Mutating a minibinder against a Comamonas DUF2958 protein

The starting design was a helical minibinder of 94 residues, set against a DUF2958 domain-containing protein from Comamonas. The target sequence may represent just one domain of that protein. All structures and binding outcomes described here were computed, not measured.

Target sequence: MQITNKAAEMAAATTAIKAVRPFMSRQQMAVMAAGLRDSEGSSFMESFVKMAGVIEAMPKTYEQSDKGGQAVAHLHYFLGGSDWFIFEKDAEGGVDQAFGYAILNGDLHNAELGYISIAELVAAGVELDLHFSPTTFEQIQRERGILL

Starting design: SILKKIKRLLGKDARKELREILKEYKKEIEEAEDEEDEEKLRAAEHLQEAIIYLQMKFDVDDEELDELIELSNALEENPDEFDIDDLDEIFDDD

The binder lay on a mostly helical face of the target. From its third helix, Ile52 packed against target Met10, Thr14, Ile17, Leu36 and Met45, while Met56 sat among target Ile17, Met29, Met32, Ala33 and Phe48. The end of that helix and the following loop made backbone hydrogen bonds to target Arg26 and Arg21. The binder's fourth helix ran along the target's first, and its second helix met target Arg37. Each round tested one mutation on the parent, meaning the best design up to that point.

Round 1 changed Glu76 to Lys, which was predicted to weaken binding. In the binder's fourth helix, the glutamate had rested against target Ala7, Ala8 and Ala11, but the lysine found no stable contact. Binder Ile52 also drew away from target Thr14, Ile17 and Met45. A positive charge may be unwelcome near the start of this target helix, which carries Lys6.

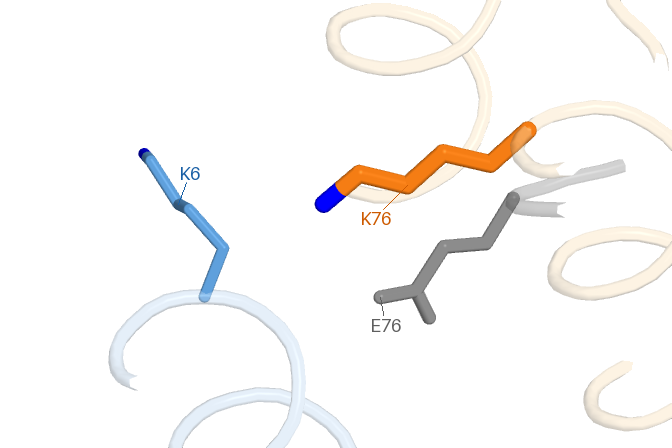
Glu76 to Lys near target Lys6, with the old binder laid onto the new pose, the old side chain gray, the new one orange and the target blue. These views use one predicted model apiece and draw its polar contacts as dashes; the text counts only contacts that most of the models share.

In round 2, Glu49 to Asp was predicted to be neutral. This third-helix residue gave up packing on target Met10 and formed a salt bridge with target Lys6. Binder Gln48 and Leu65 picked up contacts, while Ile52 shed the same ones as in round 1. Gains and losses may have offset each other, and the parent was retained.

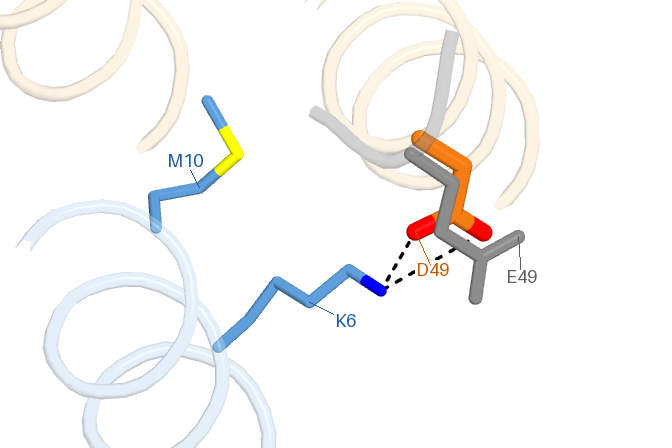
Glu49 to Asp, with target Lys6 and Met10.

Round 3 took Asp66 to Ser, with no predicted change in binding. The fourth-helix salt bridge to target Lys18 became a hydrogen bond, and binder Gln55 gained hydrogen bonds to target Thr14 and Arg21. A small polar group apparently served as well as a charge here. The mutation was not kept.

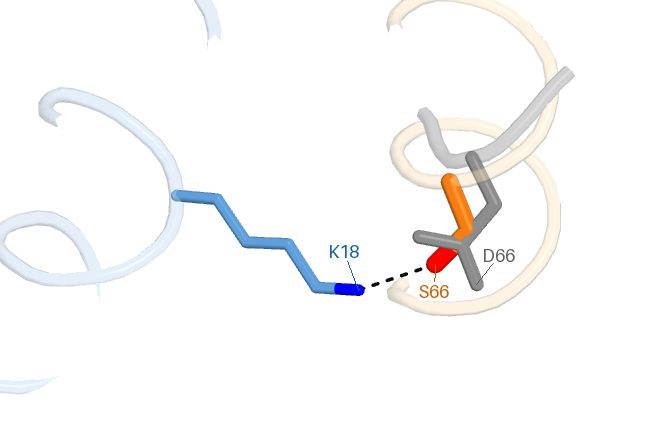
Asp66 to Ser, with target Lys18.

Asp61 to Asn, in round 4, was also predicted to be neutral and was set aside. Both side chains only grazed target Arg21 from the loop before the binder's fourth helix, so removing the charge probably had little to disturb. Binder Ile52 lost touch with target Ile17 at no evident cost.

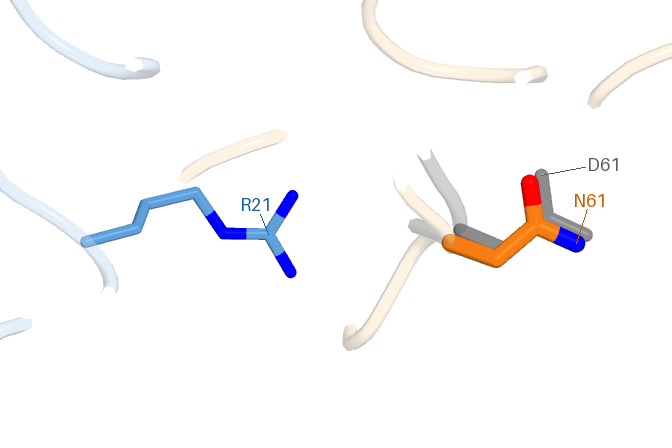
Asp61 to Asn, with target Arg21.

Round 5 mutated Met56 to Glu and was predicted to be strongly deleterious. The methionine had filled the hydrophobic pocket around target Ile17, Met29 and Phe48, and the variant could not be placed reliably on the target. The likely reason was the cost of stripping water from a carboxylate and burying it among nonpolar side chains.

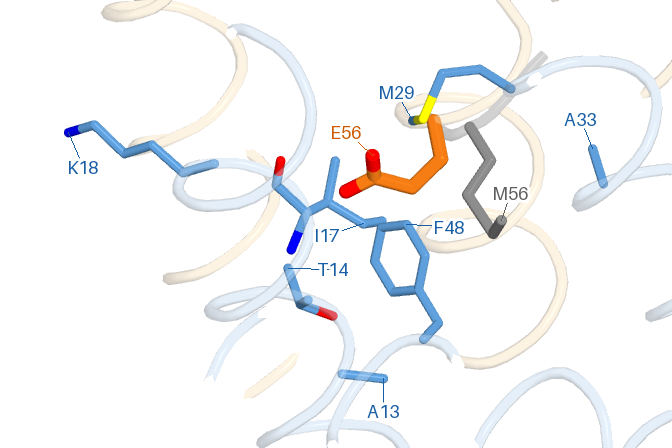
Met56 to Glu laid onto the earlier design's pose, with target residues including Ile17, Met29, Ala33 and Phe48.

Round 6 tried Met56 to Tyr, and binding was predicted to weaken. Again no trustworthy pose emerged, so the new contacts were unknown. A rigid ring tipped with a hydroxyl may have been too bulky or too polar for the space that methionine had occupied.

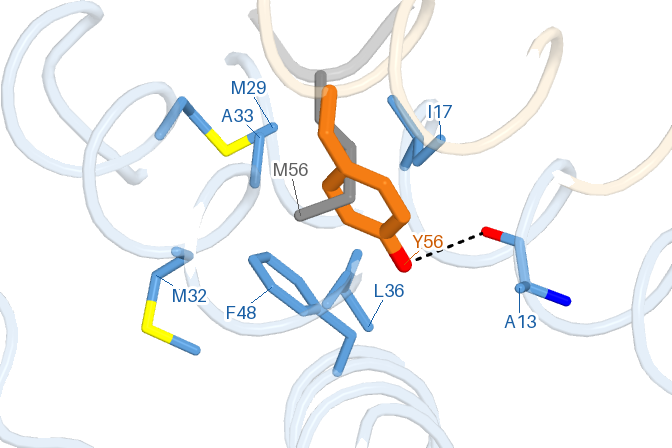
Met56 to Tyr, with target residues including Ile17, Met29, Met32, Leu36 and Phe48.

In round 7, Met56 to Ile was predicted to be deleterious. Its placement on the target was uncertain too. Isoleucine is hydrophobic and close to methionine in volume, which suggested that shape mattered as well: its branch next to the backbone may fit the pocket or the binder's helix poorly. The parent kept Met56.

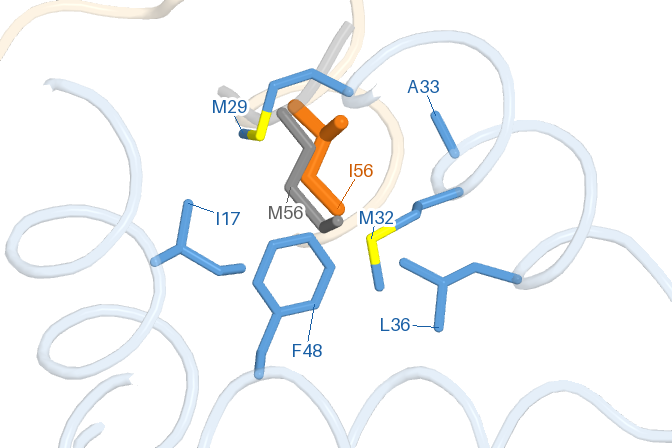
Met56 to Ile, with target Ile17, Met29, Met32, Ala33, Leu36 and Phe48.

Asp62 to Leu followed in round 8 and was predicted to weaken binding. The aspartate, near the start of the binder's fourth helix, had only brushed target Arg21, and the variant gave no dependable pose. So slight a contact did not explain the result. An acid may help by sitting near target Lys18 and Arg21, or by stabilizing the first turn of its own helix.

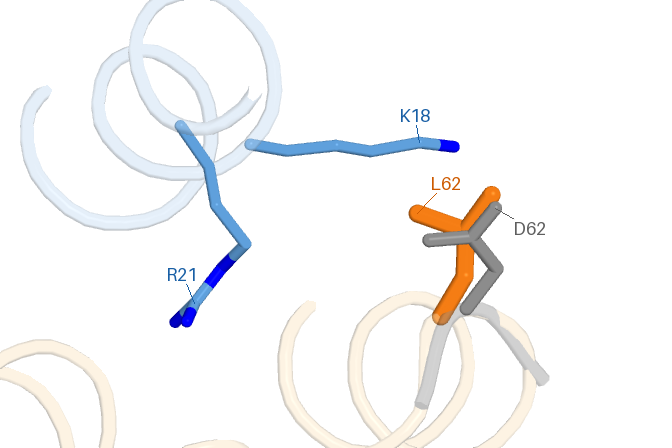
Asp62 to Leu, with target Lys18 and Arg21.

Round 9 changed Ile69 to Val, a mutation predicted to be neutral. Midway along the binder's fourth helix, isoleucine had packed on target Thr14 and Thr15, whereas valine met Met10 and Thr14. Binder Ile52 lost the same contacts as in rounds 1 and 2. Since that loss accompanied both neutral and deleterious predictions, it seemed a poor guide to outcome.

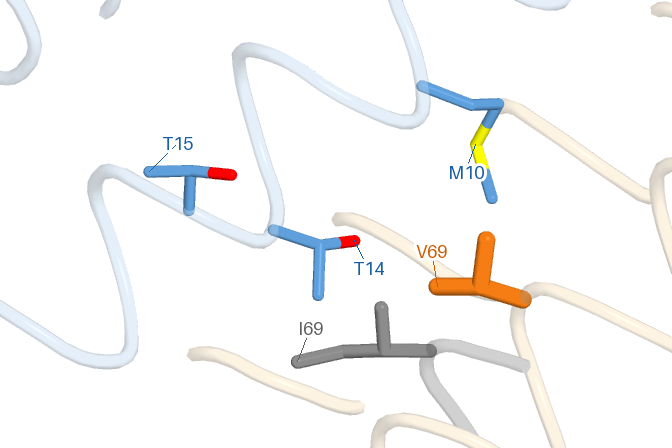
Ile69 to Val, with target Met10, Thr14 and Thr15.

For Ile69 to Tyr, in round 10, the prediction was again neutral. The ring left the two threonines for target Met10 and Ala11, binder Leu65 reached target Ile17, and Ile52 loosened as before. Tolerance of both a smaller and a larger residue suggested an open surface at position 69. Neither mutation was adopted.

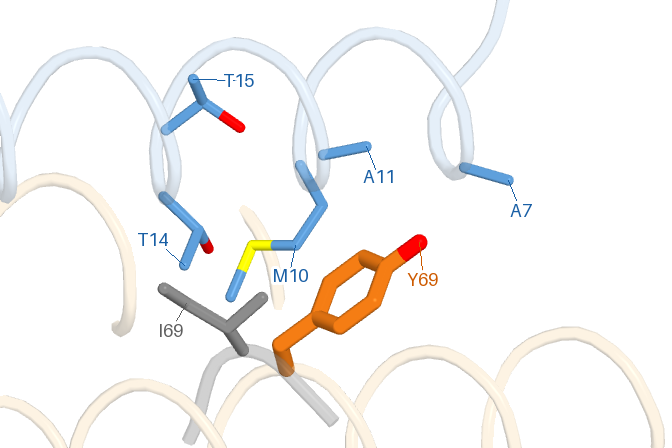
Ile69 to Tyr, with target Ala7, Met10, Ala11, Thr14 and Thr15.

In round 11, Lys57 to Leu left predicted binding essentially unchanged. At the end of the binder's third helix, the hydrogen bond to target Arg26 survived, as suits a bond made by the backbone. Leucine added packing on target Ala30 and Ala33, and binder Gln55 gained contacts with target Thr14 and Arg21. The extra contacts brought no clear advantage, and the parent stood.

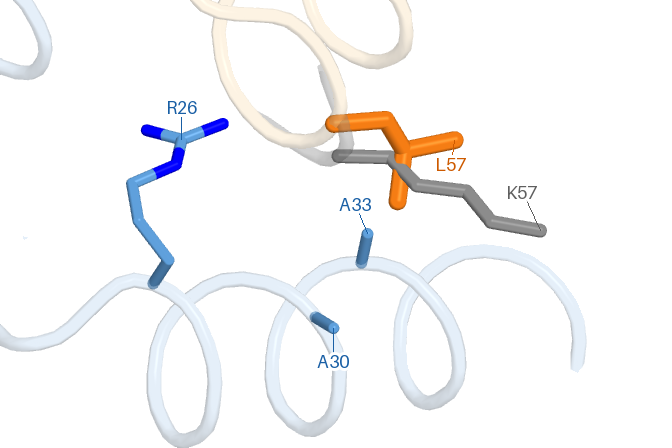
Lys57 to Leu, with target Arg26, Ala30 and Ala33.

Round 12 mutated Glu49 to Ser and was predicted to be neutral. Serine still touched target Met10, although binder Ile52 lost target Thr14 and binder Phe58 lost its backbone bond to target Arg26. Taken with round 2, this implied that position 49 needed neither length nor charge. Glu49 stayed.

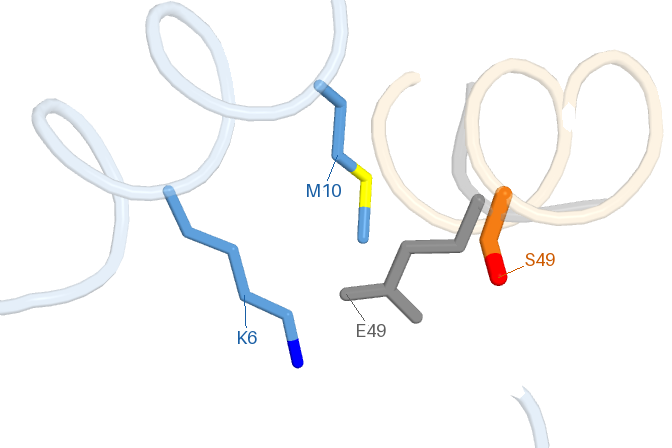
Glu49 to Ser, with target Lys6 and Met10.

Glu76 to Asp, the mutation of round 13, was predicted to be neutral and was not carried forward. The shorter acid gave up the packing on the target's alanines and only skimmed Ala7, while binder Ile52 lost target Thr14 and Met45. Lysine had also forfeited that packing but fared worse, so charge seemed the likelier explanation for round 1.

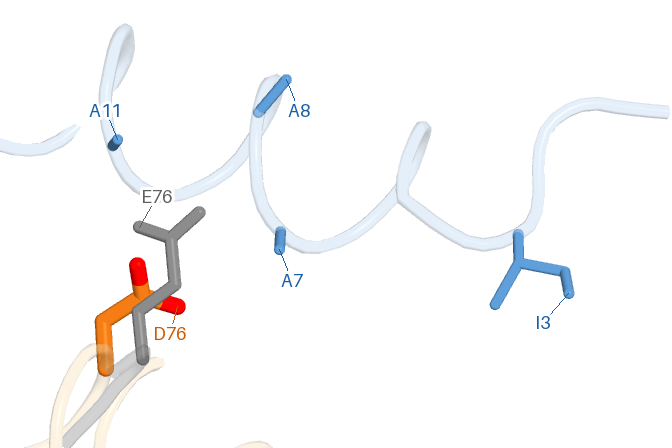
Glu76 to Asp, with target Ile3, Ala7, Ala8 and Ala11.

Round 14 made Ile69 to His, with a neutral predicted effect. Histidine packed on target Ala11 in place of the threonines. Binder Asp59, Leu65 and Glu76 gained contacts, and Ile52 lost some. Even a polar ring appeared acceptable at position 69, and the parent went on unchanged.

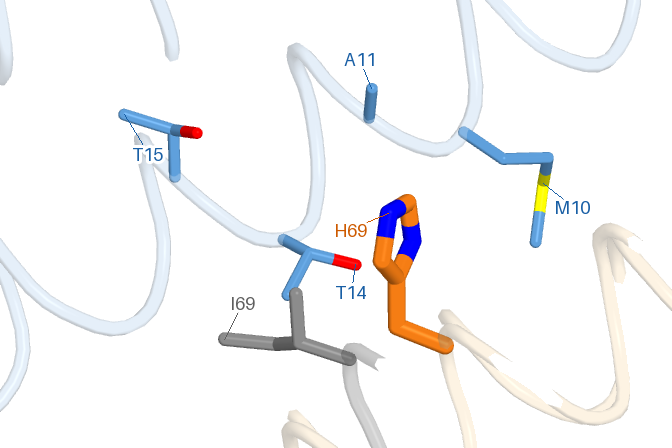
Ile69 to His, with target Met10, Ala11, Thr14 and Thr15.

In round 15, Leu41 to Ile was predicted to be beneficial. Early in the binder's third helix, leucine had lightly touched target Gln2 and Thr4, and isoleucine held no consistent contact. Further along, binder Gln55 packed on target Thr14, bonded to its backbone, and used its own backbone to bond to target Arg21. The helix may have settled differently, but similar gains had appeared in neutral rounds, so the contacts left the improvement unexplained. This variant became the parent.

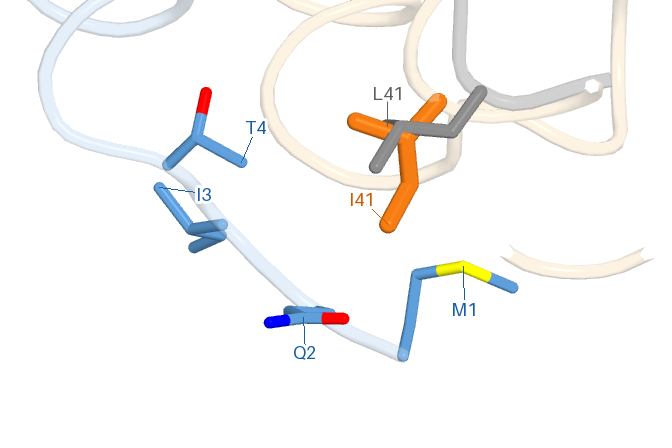
Leu41 to Ile, with target Met1, Gln2, Ile3 and Thr4.

Round 16 changed Glu45 to Asp on that parent and was predicted to weaken binding greatly. The third-helix glutamate had packed on target Lys6 and Met10, whereas aspartate scarcely reached Lys6. Binder Gln48 lost its hydrogen bond to the backbone of target Ala7, and binder Ile52 lost target Leu36 and Met45. New contacts from binder Tyr25 and Met56 did not compensate. Because the charge was preserved, the loss probably came from shorter reach or from aspartate's poorer fit in a helix. The mutation was dropped.

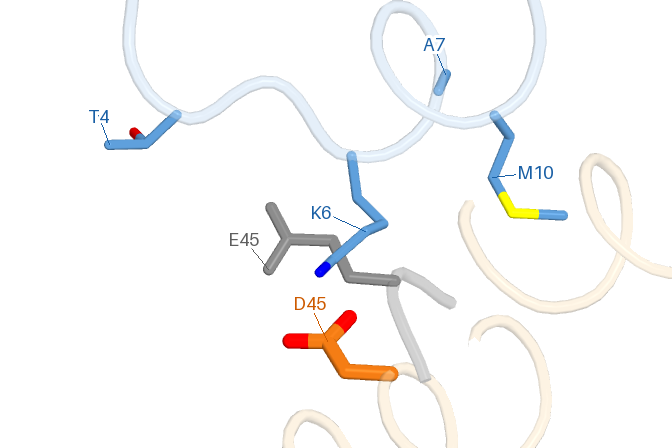
Glu45 to Asp, with target Thr4, Lys6, Ala7 and Met10.

Met56 to Leu, in round 17, was predicted to strengthen binding. Leucine kept the packing on target Ile17, Met29, Ala33 and Phe48 and the backbone bond to Arg26, but not the contact with Met32. Binder Ile21 left target Arg37, and binder Gln55 lost its bond to target Arg21, so added contacts could not account for the gain. Leucine is nonpolar, smaller than tyrosine, branched further out than isoleucine and less flexible than methionine, which may have let it fill the pocket at lower cost. It joined Ile41 in the parent.

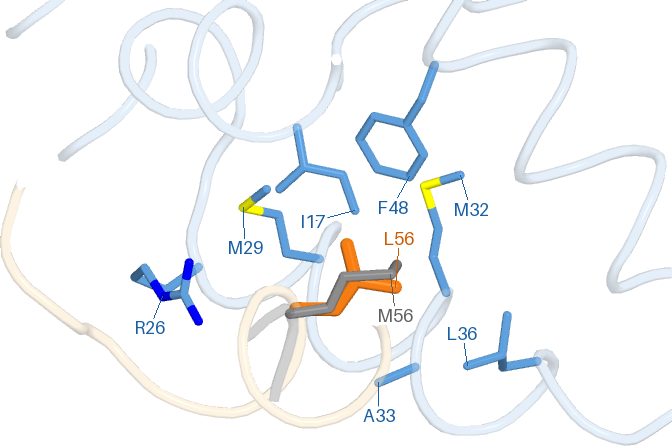
Met56 to Leu, with target Ile17, Arg26, Met29, Met32, Ala33, Leu36 and Phe48.

Round 18 mutated Leu65 to Met, and the change was predicted to be beneficial. Both residues packed from the binder's fourth helix onto target Lys18 and Arg21, and binder Asp59 lost its salt bridge to Arg21. The contacts offered no clear explanation, though a flexible methionine may lie more easily along the aliphatic stems of those side chains. The mutation was kept.

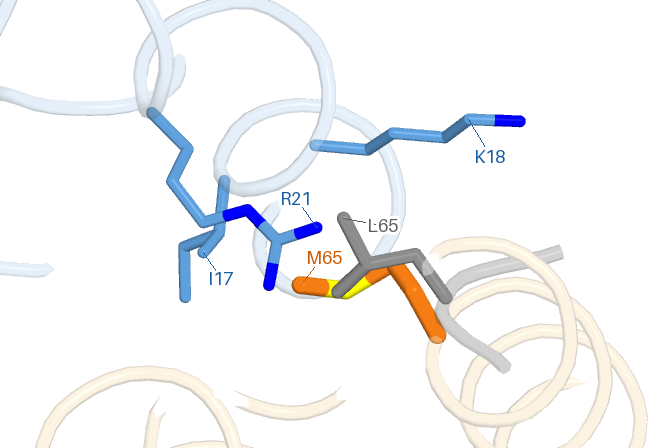
Leu65 to Met, with target Ile17, Lys18 and Arg21.

The best design overall combined Leu41 to Ile, Met56 to Leu and Leu65 to Met. It was predicted to bind far better than the starting design, and its interface was modelled with confidence. In that model, binder Asp62 formed a salt bridge with target Arg21, and binder Leu56 touched target Met32 in place of Met29.

Final design: SILKKIKRLLGKDARKELREILKEYKKEIEEAEDEEDEEKIRAAEHLQEAIIYLQLKFDVDDEEMDELIELSNALEENPDEFDIDDLDEIFDDD

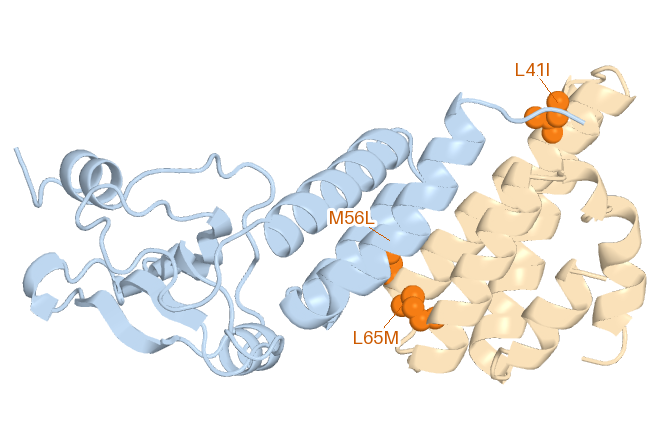
The whole final complex, with the target pale blue, the binder pale orange and the side chains that differ from the start as orange spheres.

For this target, the predictions favored a hydrophobic center on the binder's third helix, with Ile52 against target Met10, Ile17 and Leu36, and a medium-sized nonpolar residue at binder position 56 beside target Ile17, Ala33 and Phe48. Leucine did best there, followed by methionine, while an acid, an aromatic ring and a branch next to the backbone were all disfavored. They also favored the full length of glutamate at binder position 45 against target Lys6 and Met10, methionine at 65 along target Lys18 and Arg21, and, for unclear reasons, isoleucine at 41. Binder Glu24 paired with target Arg37 and the loop backbone bonded to target Arg21 and Arg26, though these were not tested directly. Binder positions 49, 57, 61, 66 and 69 accepted the substitutions tried. At the edges, the predictions favored keeping acids at binder positions 62 and 76, and avoiding leucine at the former and lysine at the latter.